The target was a DUF3168 domain-containing protein.

Target sequence: MTIIDEAVRTILMNDATVTGFVGTRIFPKKLPLTCTFPAISIHKPSNPYNQISRSPRFQISCWTEDYLQVQQLSKAVEAALEGFSGIVSGIEIIRIIPLDAPDQDEDLPGVYHIPYDFRVIFRR

Starting minibinder sequence: SDEKRIKSALKIARYYLANASSPEDKPLYEKGIKILERGWKIIQGYLKNPPKSMADAEKLTGALKQIKRELEAVDAQ

All structures and outcomes described here were predicted computationally, and none was tested in the laboratory.

## Trial 1: E72K

E72K reversed a charge on the binder's third helix, where the glutamate only grazed target T34. The mutation was predicted to be tolerated, without benefit, and was not retained. Lysine made the same marginal contact, suggesting that charge mattered little here.

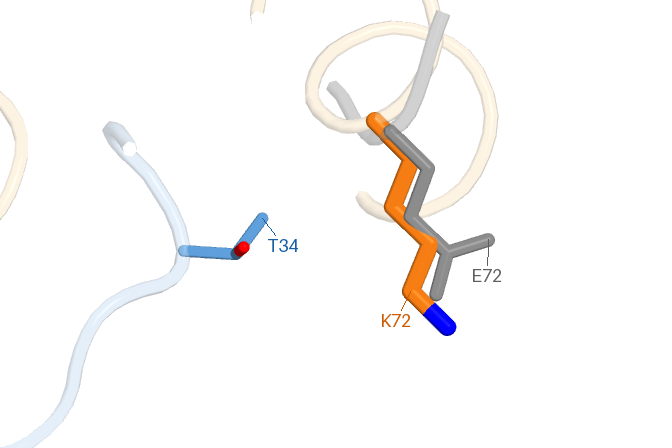
E72K beside target T34, with the old side chain in gray, the new in orange and target residues in blue. In every panel, a dashed line is a polar contact in that particular model; the discussion ignores those that don't recur across predictions.

## Trial 2: A9V

A9V enlarged a first-helix alanine that lightly touched target L33. Predicted affinity hardly moved, and alanine stayed. Valine packed against target L33 and F37, but the salt bridge from binder K4 to target E65 disappeared, as did the packing of binder Y15 against target H113. Gains and losses may have cancelled.

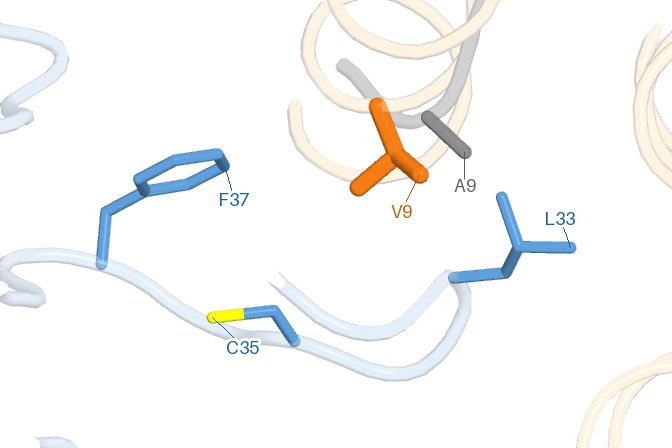
A9V with target L33, C35 and F37.

## Trial 3: D25E

In the second helix, D25E lengthened an acidic residue that had no stable target contact. The change was computed to be neutral and was set aside. Glutamate just reached target K30, probably too loosely to add much, while binder Y29 lost its hydrogen bond to that lysine.

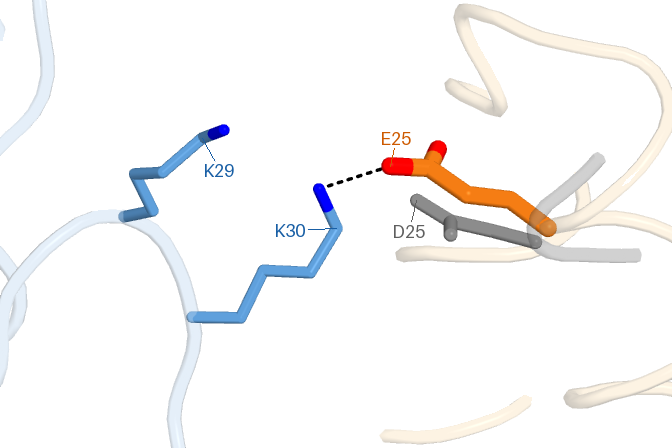
D25E with target K29 and K30.

## Trial 4: D75F

D75F replaced a third-helix aspartate that lay against target P32 and L33 and hydrogen-bonded to the backbone of L33 and T34, as well as to the T34 side chain. Predicted affinity fell, and the mutation was discarded. The variant could not be placed reliably on the target, plausibly because a phenyl ring cannot take over the hydrogen bonds of a carboxylate.

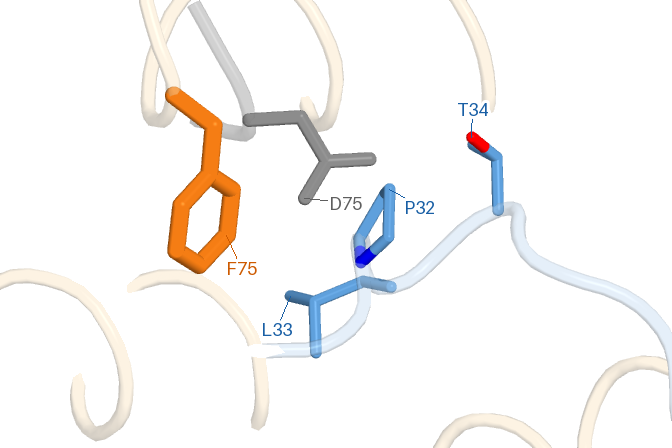
D75F, overlaid on the earlier design's pose, with target P32, L33 and T34.

## Trial 5: D25T+D75Y

D25T+D75Y altered two binder aspartates: D25, which lacked a steady partner, and D75, which hydrogen-bonded to the target loop at L33 and T34. The pair was predicted to be severely damaging and was rejected. No dependable binding pose emerged. Loss of the D75 carboxylate would fit both this result and that of D75F, although a contribution from D25T could not be excluded.

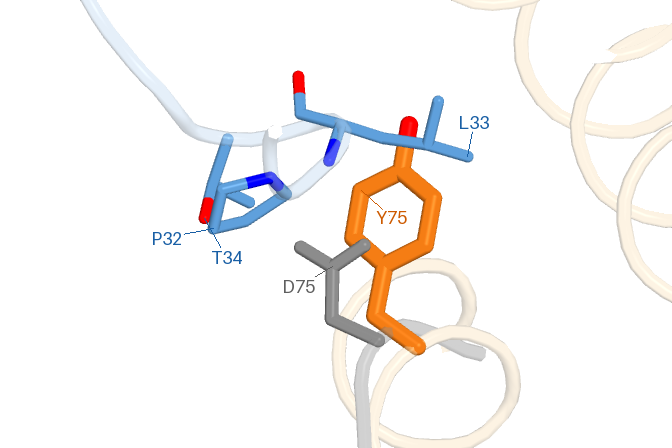
D75Y, superimposed on the earlier design's pose, with target P32, L33 and T34.

## Trial 6: L71Y

L71Y put an aromatic ring in place of a third-helix leucine that brushed target L33 and T34. This was computed to be unfavorable, so leucine remained. Tyrosine touched the same residues just as lightly, while a hydrogen bond to the target P109 backbone passed from binder K11 to K7. These contacts did not clearly explain the decline.

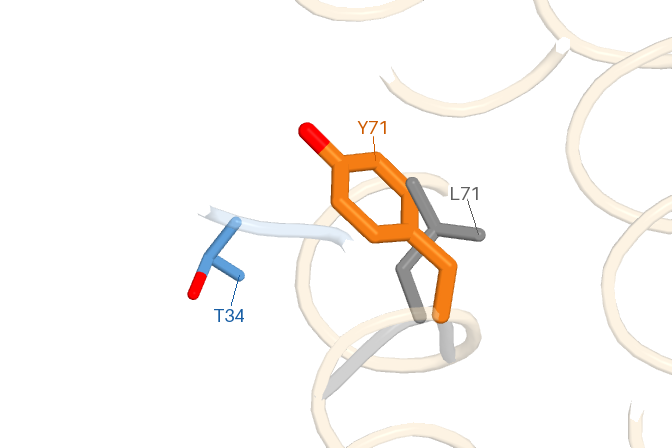
L71Y near target T34, with the old binder overlaid on the new pose.

## Trial 7: K11M+D25G

K11M+D25G removed two binder charges. K11, in the first helix, rested against target P109 and V111 and hydrogen-bonded to the P109 backbone, whereas D25 had no persistent contact. Predicted affinity fell sharply, and neither mutation was kept. The model gave no trustworthy pose. Methionine lacks lysine's charged hydrogen-bond donor, and glycine can destabilize a helix, so either or both could have been responsible.

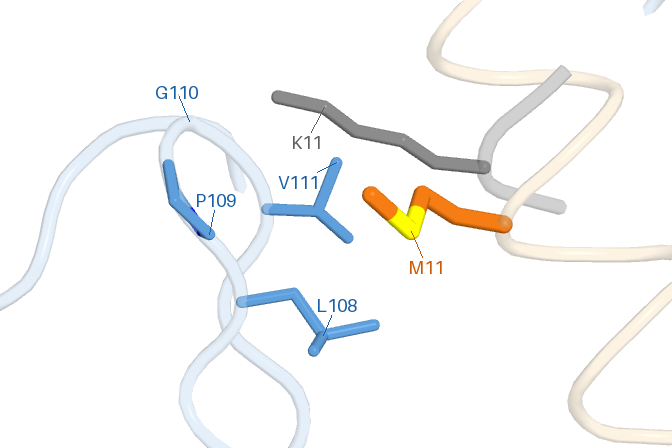
K11M with target L108, P109, G110 and V111.

## Trial 8: S21K

S21K introduced a long, basic side chain at a binder loop position that made no regular target contact. Predicted affinity rose, and the variant became the working design. K21 only grazed target D105, but binder K11 now formed a salt bridge with target E65 and packed against F37, giving up its hydrogen bond to P109. Binder S8 gained contact with target T36, while binder Y29 left target K30. The benefit may have come from attraction to the acidic loop around D105, from these rearrangements, or from both.

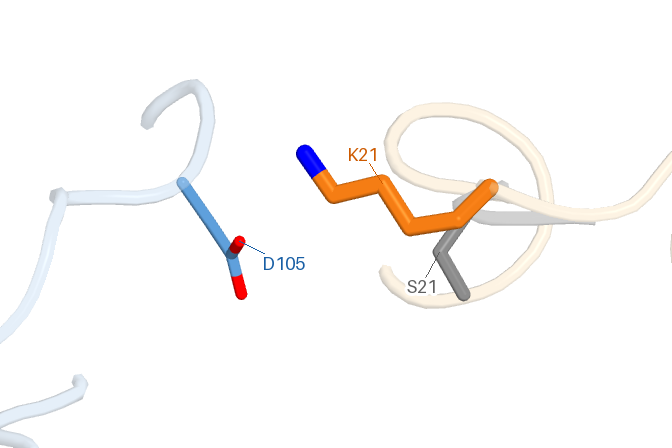
S21K near target D105, with the old binder superimposed on the new pose.

## Trial 9: Y15R

Y15R replaced a first-helix tyrosine that sat among target W63, D105, L108, V111 and H113 and hydrogen-bonded to D105 and H113. The substitution was computed to be highly unfavorable and was dropped. No reliable arrangement of the complex was found. Although arginine might pair with D105, it probably could not reproduce the fit of an aromatic ring against this largely nonpolar patch.

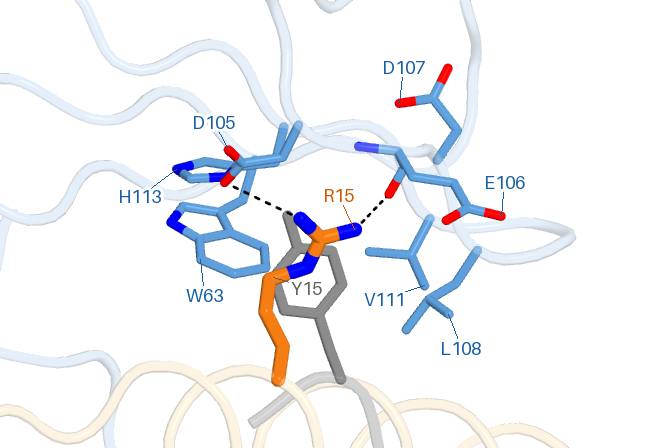
Y15R with target W63, H113 and nearby loop residues, including D105, L108 and V111.

## Trial 10: Y16F

Y16F removed the hydroxyl from a first-helix tyrosine that contacted target K30, L31 and W63 and hydrogen-bonded to the L31 backbone. A large fall in predicted affinity followed, and tyrosine was retained. Phenylalanine packed against the same residues, but the hydrogen bond was gone, the pose shifted, and binder K11 lost its contacts with target E65 and F37. The hydroxyl therefore appeared to hold the helix in register, which packing alone did not achieve.

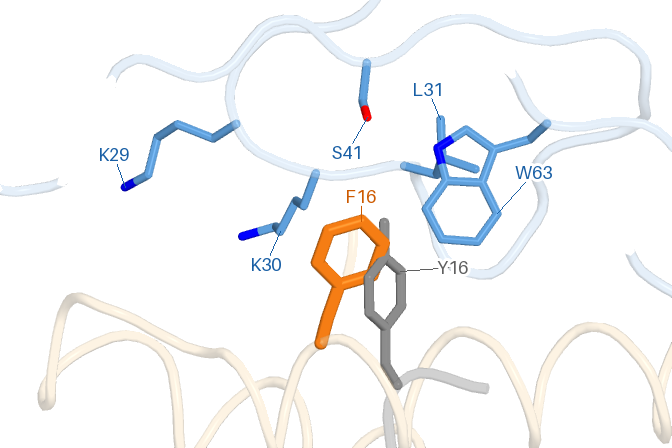
Y16F with target K29, K30, L31, S41 and W63.

## Trial 11: K4E+K7R

K4E+K7R changed two lysines early in the first helix, neither of which consistently touched the target in the working design. Together they were predicted to be advantageous, and both were carried forward. Neither new side chain found a steady partner, and the only contact gained was between binder L71 and target T34. The contacts offered little explanation, and the effects of the two mutations could not be separated.

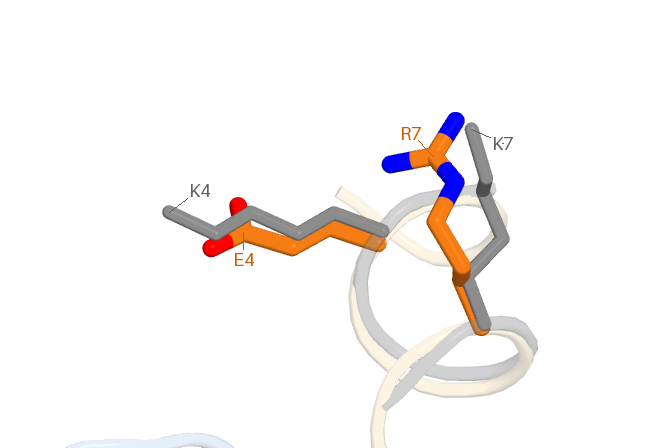
K4E+K7R, with no target residue near enough to be drawn.

## Trial 12: A9F

A9F placed a bulky ring where the binder's alanine now packed against target L33. The mutation was predicted to be damaging and was not adopted. Phenylalanine reached target T34 and C35 as well as L33, so broader contact brought no advantage. The ring may have crowded this loop and hindered the approach of the helix.

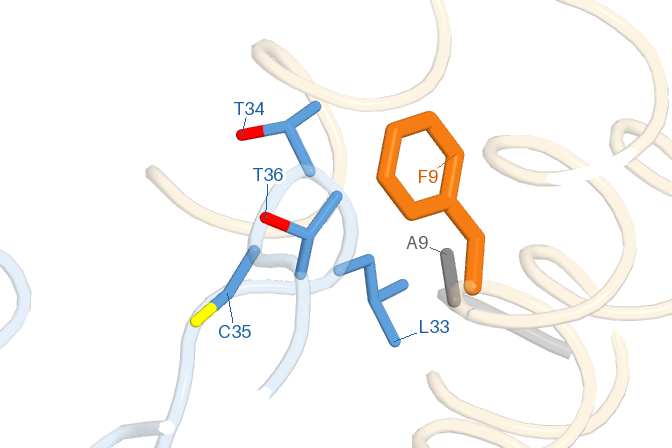
A9F with target L33, T34, C35 and T36.

## Trial 13: A9G

A9G deleted the methyl group through which the same alanine met target L33. The change was computed to be favorable and joined the working design. Glycine only skimmed target L33 and C35, while binder E4 gained packing against target T36. With valine neutral in the starting design and phenylalanine unfavorable, the site seemed to accept modest bulk without rewarding it. Removing the side chain may have let the helix settle against the loop, outweighing glycine's usual cost to helix stability.

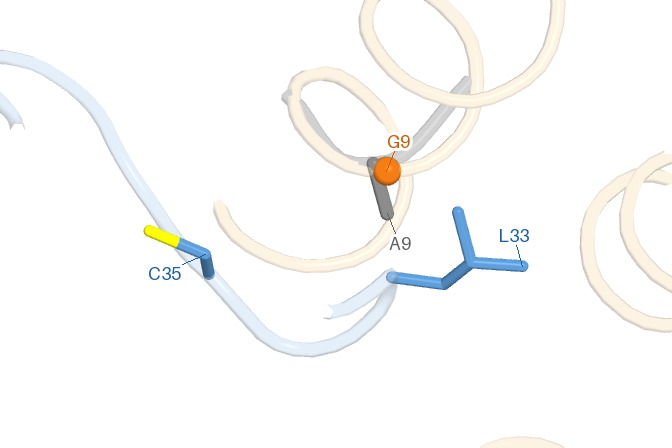
A9G with target L33 and C35.

## Trial 14: R5E

R5E reversed the charge of a first-helix arginine lying against target T36. Predicted affinity was essentially unchanged, and arginine was kept. Glutamate packed against the same threonine, suggesting that this contact depended on the aliphatic part of the side chain more than on its charge.

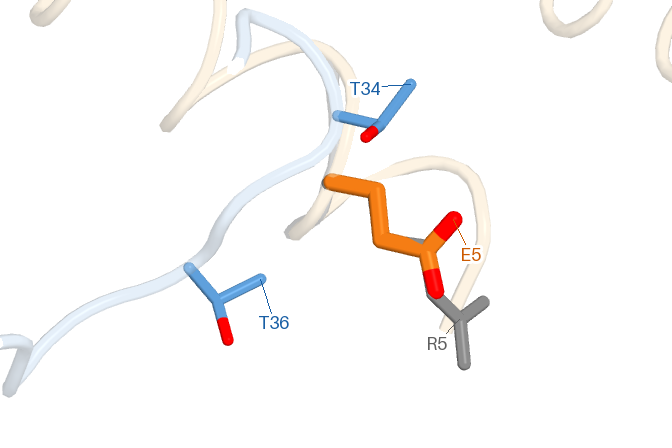
R5E with target T34 and T36.

## Trial 15: E72D

E72D shortened the third-helix glutamate that brushed target T34. It was predicted to be tolerated but left the working design unimproved and was not taken up. Aspartate kept the glancing contact, consistent with the peripheral role suggested by E72K.

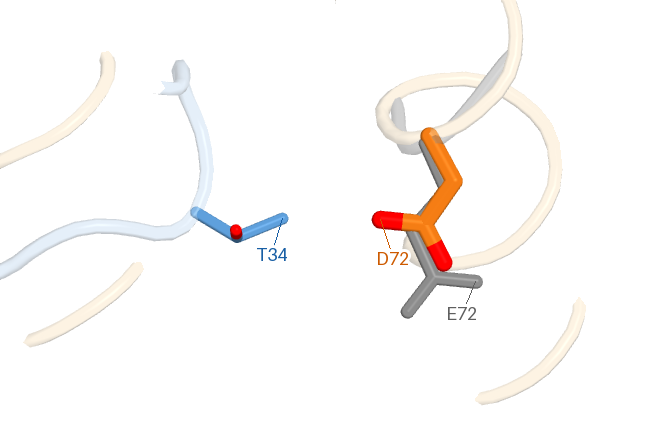
E72D beside target T34.

## Trial 16: R14M

R14M substituted an uncharged side chain for a first-helix arginine in slight contact with target L108. The computed effect was neutral, and arginine stayed. Methionine touched L108 no more firmly. Binder Y16 gained packing against target L31 while binder Y15 lost its hydrogen bond to target D105, changes that may have offset each other.

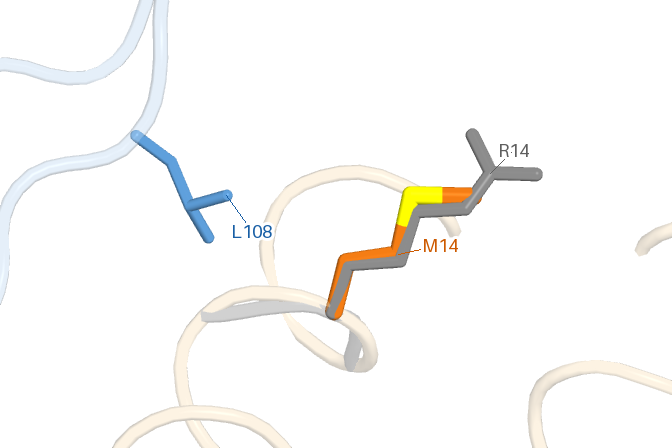
R14M beside target L108.

## The final design and the target's preferences

The best design carried K4E+K7R+A9G+S21K. Its predicted affinity was far above that of the starting design, and its interface was modelled with confidence.

Final sequence: SDEERIRSGLKIARYYLANAKSPEDKPLYEKGIKILERGWKIIQGYLKNPPKSMADAEKLTGALKQIKRELEAVDAQ

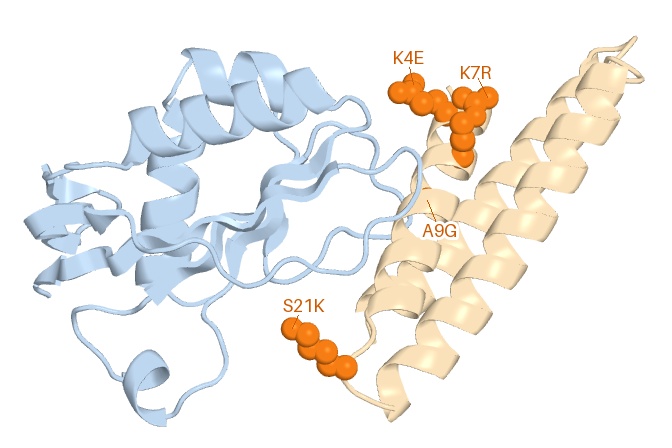
The final complex, with the target in pale blue, the binder in pale orange and the side chains that differ from the start as orange spheres.

The predictions favored an interface carried by the binder's first helix, with tyrosines at positions 15 and 16. Y15 combined aromatic packing around target W63 with hydrogen bonds to D105 and H113, and Y16 needed its hydroxyl for the target L31 backbone. Binder K11 paired with target E65, although it was never mutated alone. Binder I12 supplied hydrophobic packing against target L31, L33, C35 and F37, and binder N19 hydrogen-bonded to the target E106 backbone, but neither was varied. From the other helices, binder D75 hydrogen-bonded to the target L33 backbone, binder L71 lay against target L33 and T34, and binder D25 formed a salt bridge with target K30.

The predictions also favored glycine at binder position 9, lysine at 21, and E4 and R7 as a pair, while positions 5, 14 and 72 tolerated the charge changes tried. They argued against aromatic bulk at 9, 71 or 75, all facing the target loop around L33 and T34, and against arginine at 15 or phenylalanine at 16.